# Fitting a minibinder to a strand and helix of an actinomycete N-acetyltransferase

The binder covered a surface of an N-acetyltransferase from Actinomycetes where a strand near the N-terminus runs beside a helix, with leucines and a tyrosine between them and loops around the rim. All structures and binding effects described here were computed, and none was observed experimentally.

Target sequence: MVTVRLRPMEEADLPVFERAYSTRDGAGEHQWFGFSPPGRGLAEMGVLGPDGGRLTVTADDRAAGSAYWFRREWGPAETSWCWEVALHVLAEQRRRGIGTQALGLLIRYLFDHTLAWRVQAIADAANTASQQMIIRAGFTREGTLRAAQWREGRRHDQVLYSLLRDDPLPHPGSSTVPRASDRSARDRGSS

Starting binder, 64 residues: MKKEKEYTVNAKSEELEELKKNYSNFIGESKEKDGKKYYSNLLELYVDDNGDVIYRLKAIEEEI

At the outset, the binder's third strand paired with the backbone of target Leu6, and its fourth lay against the target helix from Leu105 to His113. The binder's own helix and the following loop reached target Asp112, His113 and Thr114. Each candidate was made from, and compared with, the best design so far, called the baseline.

## Candidate 1: L45I

Binder Leu45, in the third strand, made the backbone hydrogen bond to target Leu6 and packed against Leu6 and Leu105. With isoleucine there, the design ranked better and became the baseline.

Ile45 kept those contacts and added target Tyr109, although binder Gly51 lost its backbone hydrogen bond to target His171. A β-branched side chain suits a strand, and this one probably fitted the hydrophobic patch more closely.

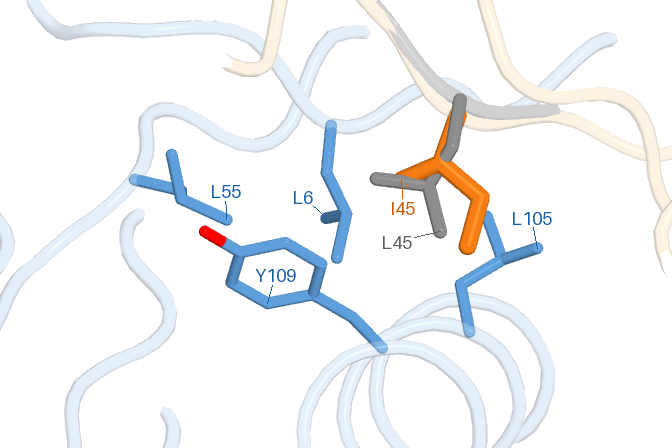
L45I is shown with target Leu6, Leu55, Leu105 and Tyr109, with the old side chain gray, the new one orange and target residues blue. Dashes in these pictures mark polar contacts in a single prediction; a bond that most other predictions lack is treated as absent in the text.

## Candidate 2: E44R

Binder Glu44, also in the third strand, lay against target Arg5 and formed a salt bridge with it. Reversing the charge was predicted to destabilize the complex greatly.

Arg44 only grazed target Leu48, and the binder shifted. Ile45 came off target Leu105, while Lys20 and Tyr55 lost hydrogen bonds to the target helix backbone. Replacing an attractive charge pair with two arginines is the likely cause.

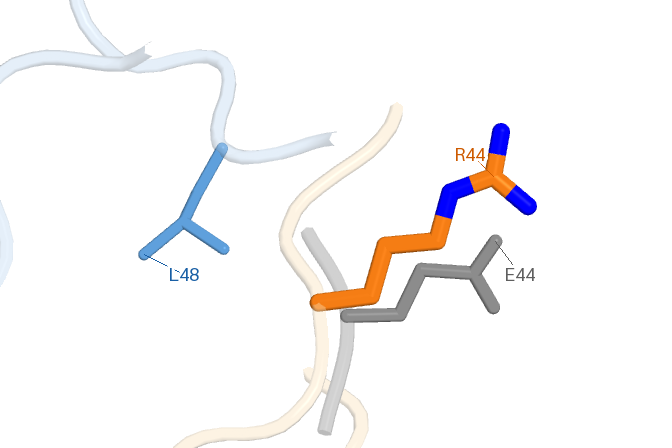
E44R is shown with target Leu48, with the old binder laid onto the new pose.

## Candidate 3: L42R + L43F + Y55E

In the binder's third strand, Leu42 rested on target Leu55 and Tyr109, and Leu43 brushed Leu6, Arg7 and Pro8. Binder Tyr55, in the fourth strand, covered target Tyr109, Asp112 and His113, hydrogen bonding to Asp112 and the backbone of Arg108 and Tyr109. This candidate ranked far worse.

No reliable binding arrangement emerged. A charge on the hydrophobic patch and a carboxylate beside target Asp112 are both plausible liabilities, but the mutations cannot be judged separately.

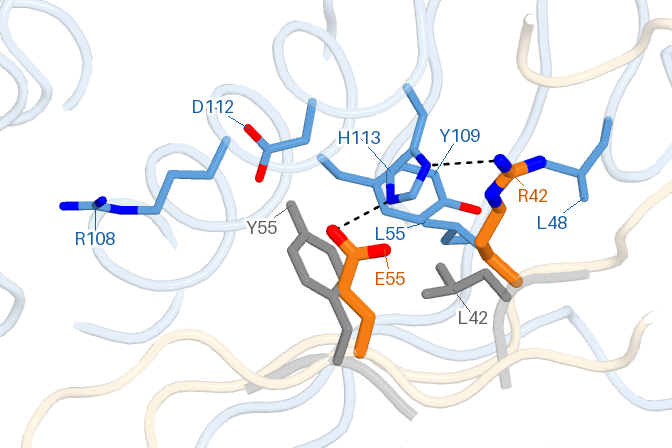
Y55E and L42R are shown with target Leu48, Leu55, Arg108, Tyr109, Asp112 and His113.

## Candidate 4: L16E + L42W + E44Q

Leu16, in the binder's helix, only skimmed target Asp112 and His113. Binder Leu42 sat on target Leu55 and Tyr109, and Glu44 paired with Arg5. Together the mutations were predicted to be strongly destabilizing.

The binder could not be placed with confidence. Glutamate may have repelled target Asp112, tryptophan may have been too large, and glutamine cannot form a salt bridge; any of these could have contributed.

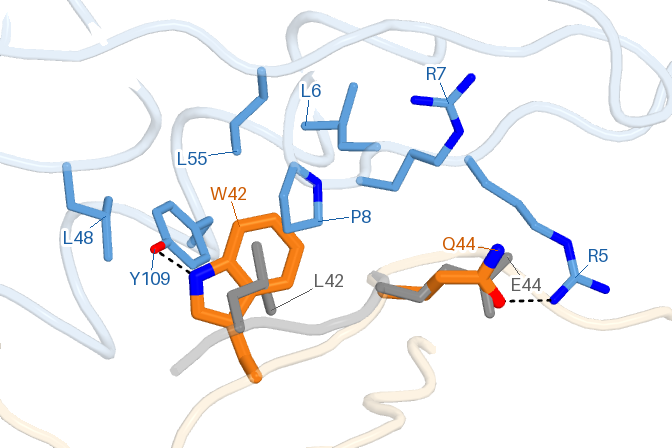
L42W and E44Q are shown with target Arg5, Leu6, Arg7, Pro8, Leu48, Leu55 and Tyr109.

## Candidate 5: I45Y

Binder Ile45 was nestled among target Leu6, Leu105 and Tyr109, its backbone bonded to Leu6. Tyrosine ranked far worse.

This mutation alone left the binder without a dependable pose. Since leucine and isoleucine were both accommodated, the space probably suits a compact aliphatic group and cannot take a large ring with a polar tip.

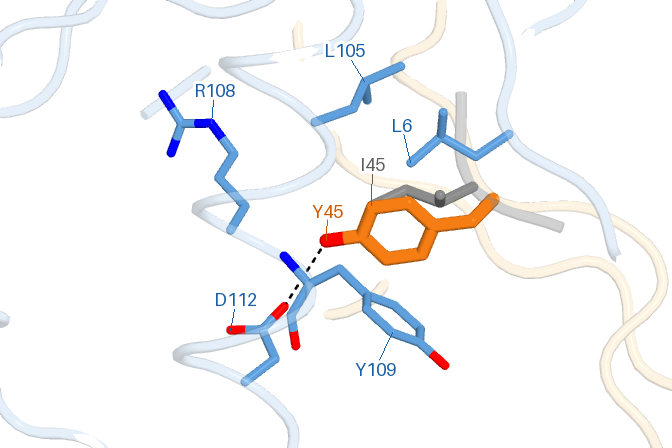
I45Y is shown with target Leu6, Leu105, Arg108, Tyr109 and Asp112.

## Candidate 6: A11L

Ala11, in a binder loop, made only glancing contact with target Asp112. The leucine variant ranked worse.

Leu11 did pack against Asp112, but a hydrocarbon can crowd water away from a carboxylate without replacing its hydrogen bonds. That may explain why more contact brought no benefit.

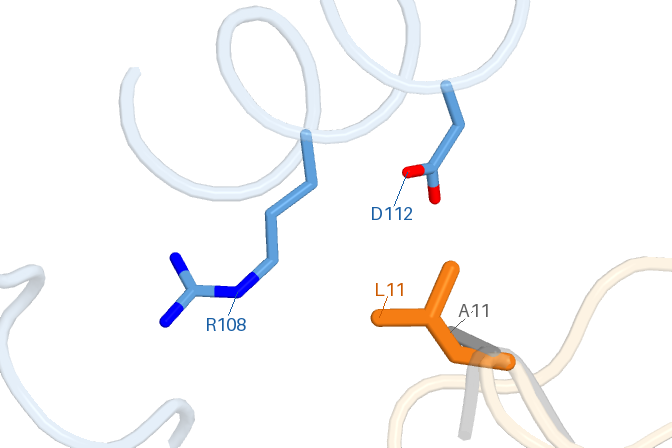
A11L is shown with target Arg108 and Asp112.

## Candidate 7: N25I + Y46A + Y55W

Binder Asn25, in the loop after the helix, leaned on target His113, and Tyr46, in the third strand, on Arg5. Tyr55 packed and hydrogen bonded along the target helix. The ranking hardly moved, and the baseline was kept.

Ile25 stayed against His113 and added a backbone hydrogen bond to it, while Ala46 still touched Arg5. Trp55 covered Asp112 and His113 but lost the tyrosine's hydrogen bonds and its contact with Tyr109. With smaller contact changes elsewhere too, gains and losses may have cancelled.

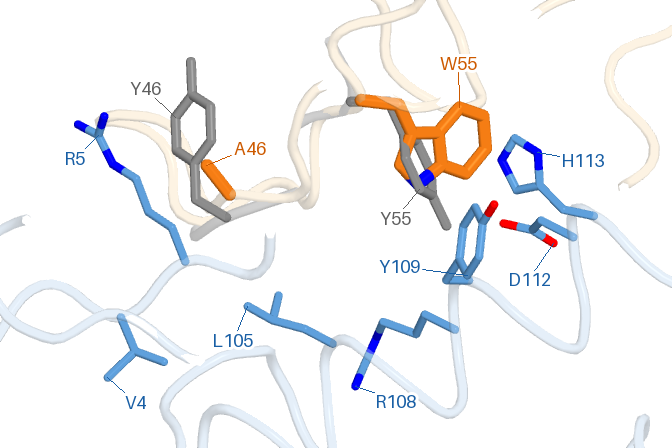
Y55W and Y46A are shown with target Val4, Arg5, Leu105, Arg108, Tyr109, Asp112 and His113.

## Candidate 8: G51A

Binder Gly51, in the fourth strand, lay just within reach of target His171 and Pro172. Alanine ranked about the same and was not adopted.

Ala51 only brushed Pro172, suggesting that a methyl group at this edge has little to gain or disturb.

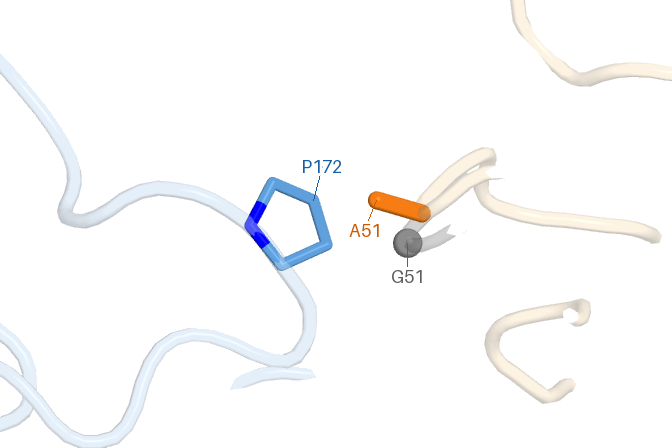
G51A is shown with target Pro172.

## Candidate 9: I27F

Ile27, in the binder's loop, packed against target Leu48. Phenylalanine left the predicted stability essentially unchanged, so isoleucine stayed.

The ring met target Trp83 and Thr114 instead, apparently trading one packing arrangement for another of similar worth.

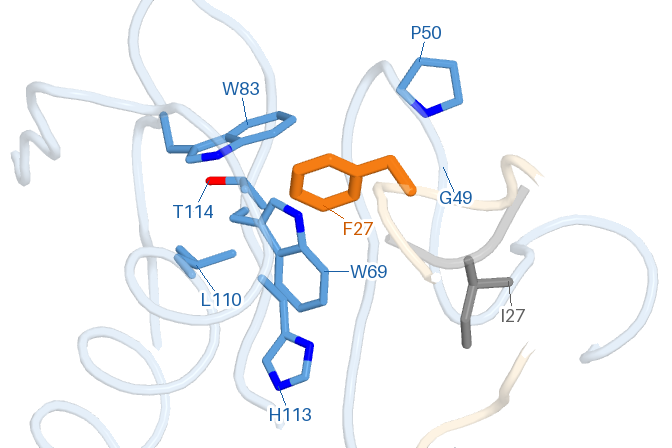
I27F is shown with target Gly49, Pro50, Trp69, Trp83, Leu110, His113 and Thr114.

## Candidate 10: Y55R

Binder Tyr55 spanned target Tyr109, Asp112 and His113, with hydrogen bonds to Asp112 and the helix backbone. Arginine was predicted to destabilize the complex.

Arg55 formed a salt bridge with Asp112 and kept the bond to the Arg108 backbone, but no longer contacted Tyr109 or His113. The charge pair, and small gains in the binder's loop, apparently could not replace the ring's broad packing.

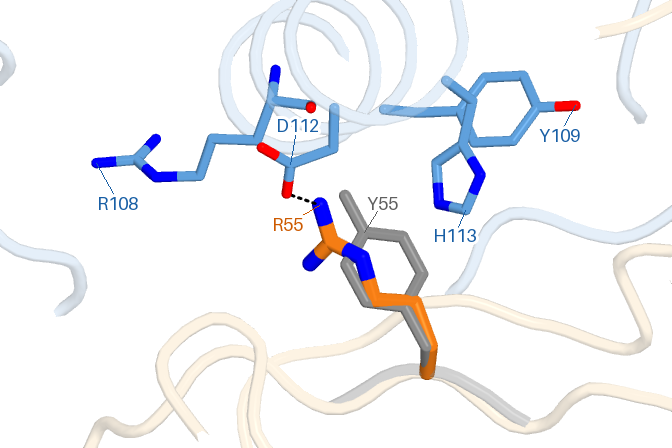
Y55R is shown with target Arg108, Tyr109, Asp112 and His113.

## Candidate 11: L16Y

From the binder's helix, Leu16 scarcely reached target Asp112 and His113. With tyrosine, the design ranked far better and became the baseline.

Tyr16 both packed against His113 and hydrogen bonded to it. Its length and hydroxyl probably suited an imidazole, which offers a flat face and polar nitrogens. The gain came despite binder Lys20 losing its bond to the Asp112 backbone and Tyr55 its packing on Tyr109.

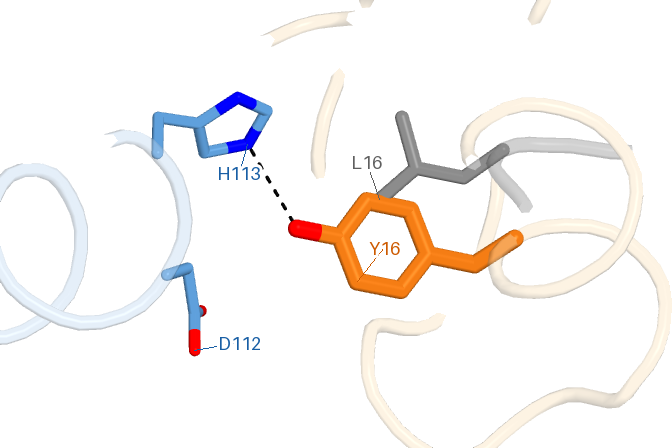
L16Y is shown with target Asp112 and His113.

## Candidate 12: K20Y + F26A + Y46E

Lys20, in the binder's helix, now just skirted target Asp112. Phe26, in the loop, packed on target His113 and Leu115, and Tyr46 on Arg5. The combination ranked far worse.

Tyr20 hydrogen bonded to the Asp112 backbone and Glu46 formed a salt bridge with Arg5, but Ala26 hardly met His113. The pose shifted, and binder Val47 left target Pro172. Lost packing may have outweighed the new polar contacts, though no one mutation can be blamed.

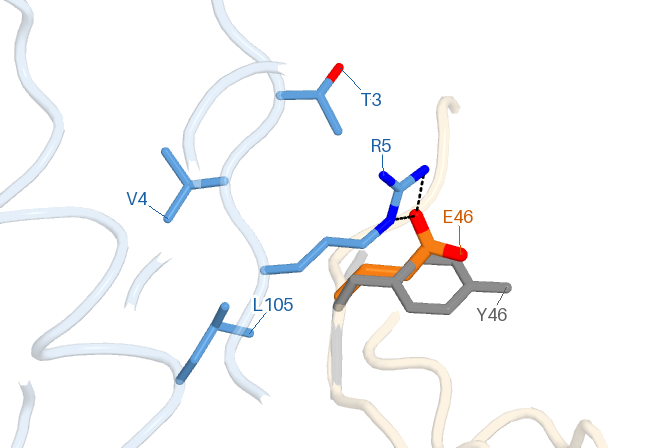
Y46E is shown with target Thr3, Val4, Arg5 and Leu105.

## Candidate 13: F26Q

Binder Phe26 lay across target His113 and Leu115. Glutamine was predicted to stabilize the complex and was carried forward.

Gln26 retained only the Leu115 contact, while neighboring Ile27 gained packing on His113. A slimmer, polar side chain may have let the loop settle better, but the contacts do not fully explain the gain.

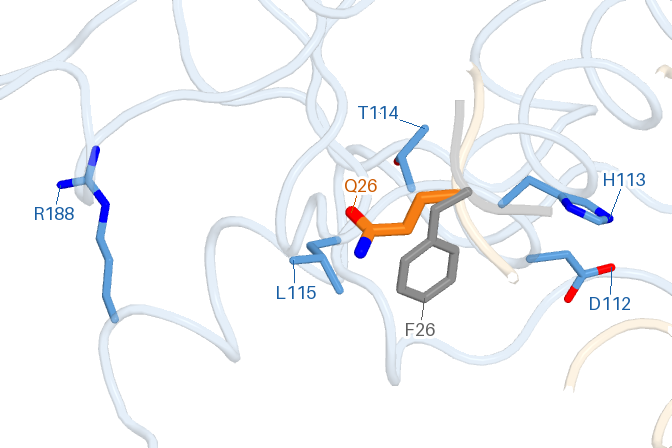
F26Q is shown with target Asp112, His113, Thr114, Leu115 and Arg188.

## Candidate 14: N25F + S40L + N41E

Binder Asn25 made a backbone hydrogen bond to target His113, whereas Ser40 and Asn41, in the third strand, had no persistent target contact. This candidate ranked better, and all three mutations entered the baseline.

Phe25 kept the bond and packed on His113 and Leu115, and binder Tyr55 regained target Tyr109. Leu40 only grazed His113, and Glu41 stayed clear of the target. The new ring is a plausible contributor, but it was not tested alone.

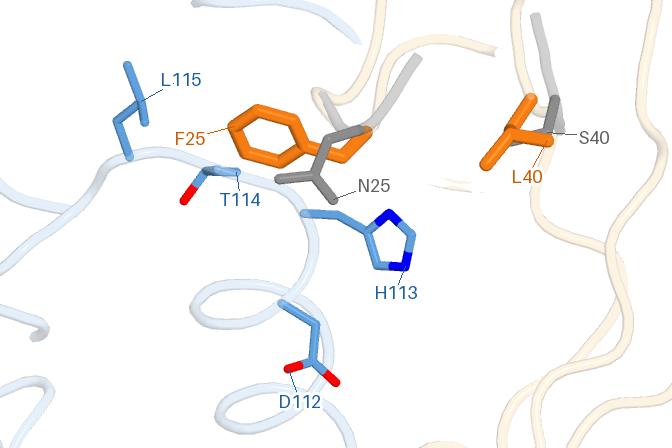
N25F and S40L are shown with target Asp112, His113, Thr114 and Leu115.

## Candidate 15: Q26M + L42K + L43I

Binder Gln26 touched target Leu115, Leu42 packed on Leu55 and Tyr109, and Leu43 lay lightly along Leu6 to Pro8. A large destabilization was predicted for this set.

Met26 reached target Trp69, Tyr109, His113 and Thr114, and Ile43 packed on Pro8, but Lys42 had no lasting contact. Binder Phe25 left Leu115 and switched its backbone bond from His113 to Tyr109, while binder Arg56 came near the like charge of target Arg5. The vacated hydrophobic patch and rearranged loop may both have been costly.

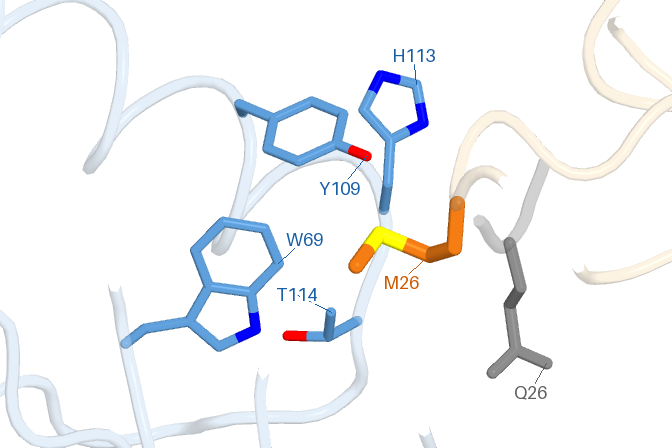
Q26M is shown with target Trp69, Tyr109, His113 and Thr114, with the old binder laid onto the new pose.

## Candidate 16: Q26F + I27L + Y55F

Binder Gln26 rested on target Leu115, while Ile27 packed on Leu48, Tyr109, His113 and Thr114 and bonded backbone to backbone with His113. Tyr55 lay on the target helix, hydrogen bonded to Asp112. The result ranked far worse.

Phe26 covered Thr114 and Leu115. Leu27 kept the backbone bond but exchanged packing on Tyr109 and His113 for Gly49 and Trp69. Phe55, lacking a hydroxyl, lost Asp112. Binder Tyr16 and Lys20 also stopped packing on His113, and Phe25 on Leu115, so the penalty may reflect a general loosening around the histidine.

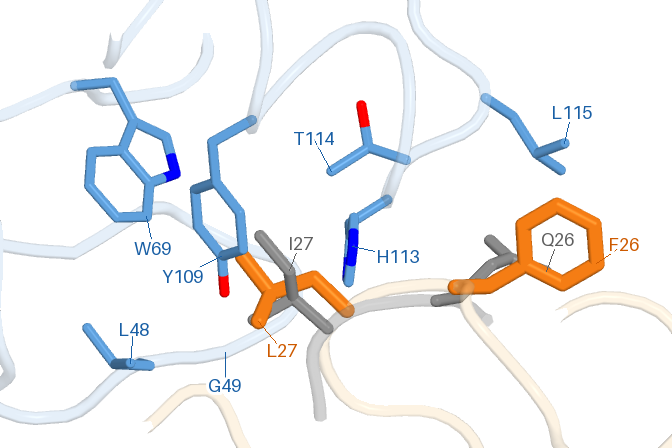
I27L and Q26F are shown with target Leu48, Gly49, Trp69, Tyr109, His113, Thr114 and Leu115.

## Candidate 17: Y55K

Binder Tyr55 packed on target Tyr109, Asp112 and His113 and hydrogen bonded to Asp112. Lysine ranked worse.

Lys55 formed a salt bridge with Asp112 and a hydrogen bond to His113, but the ring's packing disappeared, and binder Tyr16 and Lys20 lost their hold on His113. As with arginine, a favorable charge seemed a poor substitute for an aromatic surface.

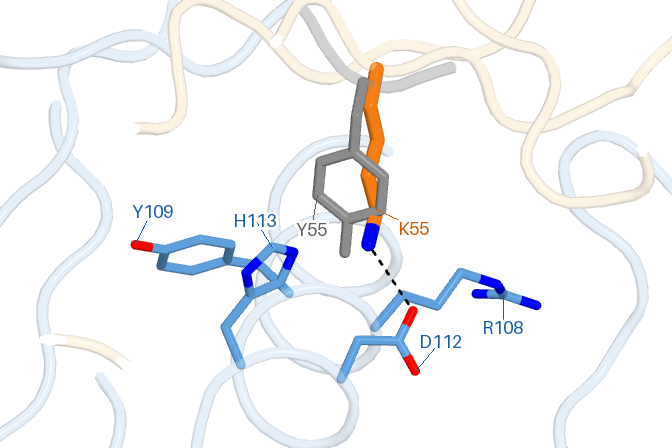
Y55K is shown with target Arg108, Tyr109, Asp112 and His113.

## The best design

Candidate 14 was the best overall, carrying L16Y + N25F + F26Q + S40L + N41E + L45I. It ranked far better than the starting binder, and its interface was predicted with confidence.

Final binder: MKKEKEYTVNAKSEEYEELKKNYSFQIGESKEKDGKKYYLELLEIYVDDNGDVIYRLKAIEEEI

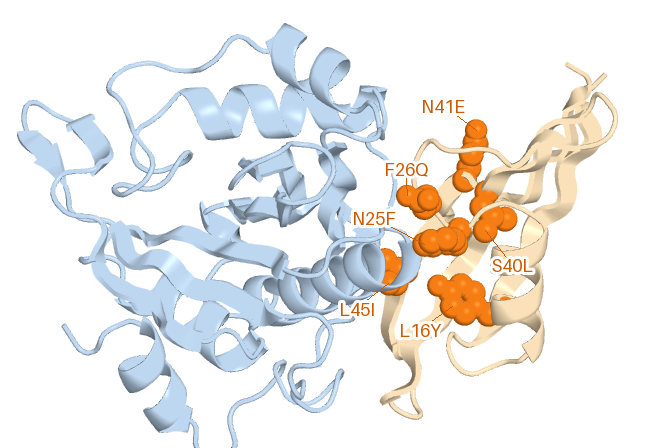
The whole final complex is shown with the target pale blue, the binder pale orange and the side chains that differ from the start as orange spheres.

## What this target wants from a binder

Along the target's strand, the predictions favor backbone pairing with Leu6 and a compact, branched side chain at binder position 45, where isoleucine outranked leucine. They also favor an acid at 44, facing target Arg5. Leucine at 42 is worth keeping against target Leu55 and Tyr109, though its replacements were tested only in combinations.

At the end of the target's helix, the predictions favor surrounding His113. Binder Tyr16 supplied packing and a hydrogen bond, while Phe25 and Ile27 combined packing with backbone bonds. Position 26 preferred glutamine to phenylalanine. Position 55 appears to want an aromatic ring, with tyrosine also able to bond to target Asp112.

The predictions argue against tyrosine at binder position 45, arginine at 44, leucine at 11 beside target Asp112, and giving up the ring at 55 for a salt bridge. New contacts were often not enough when they came at the expense of existing packing.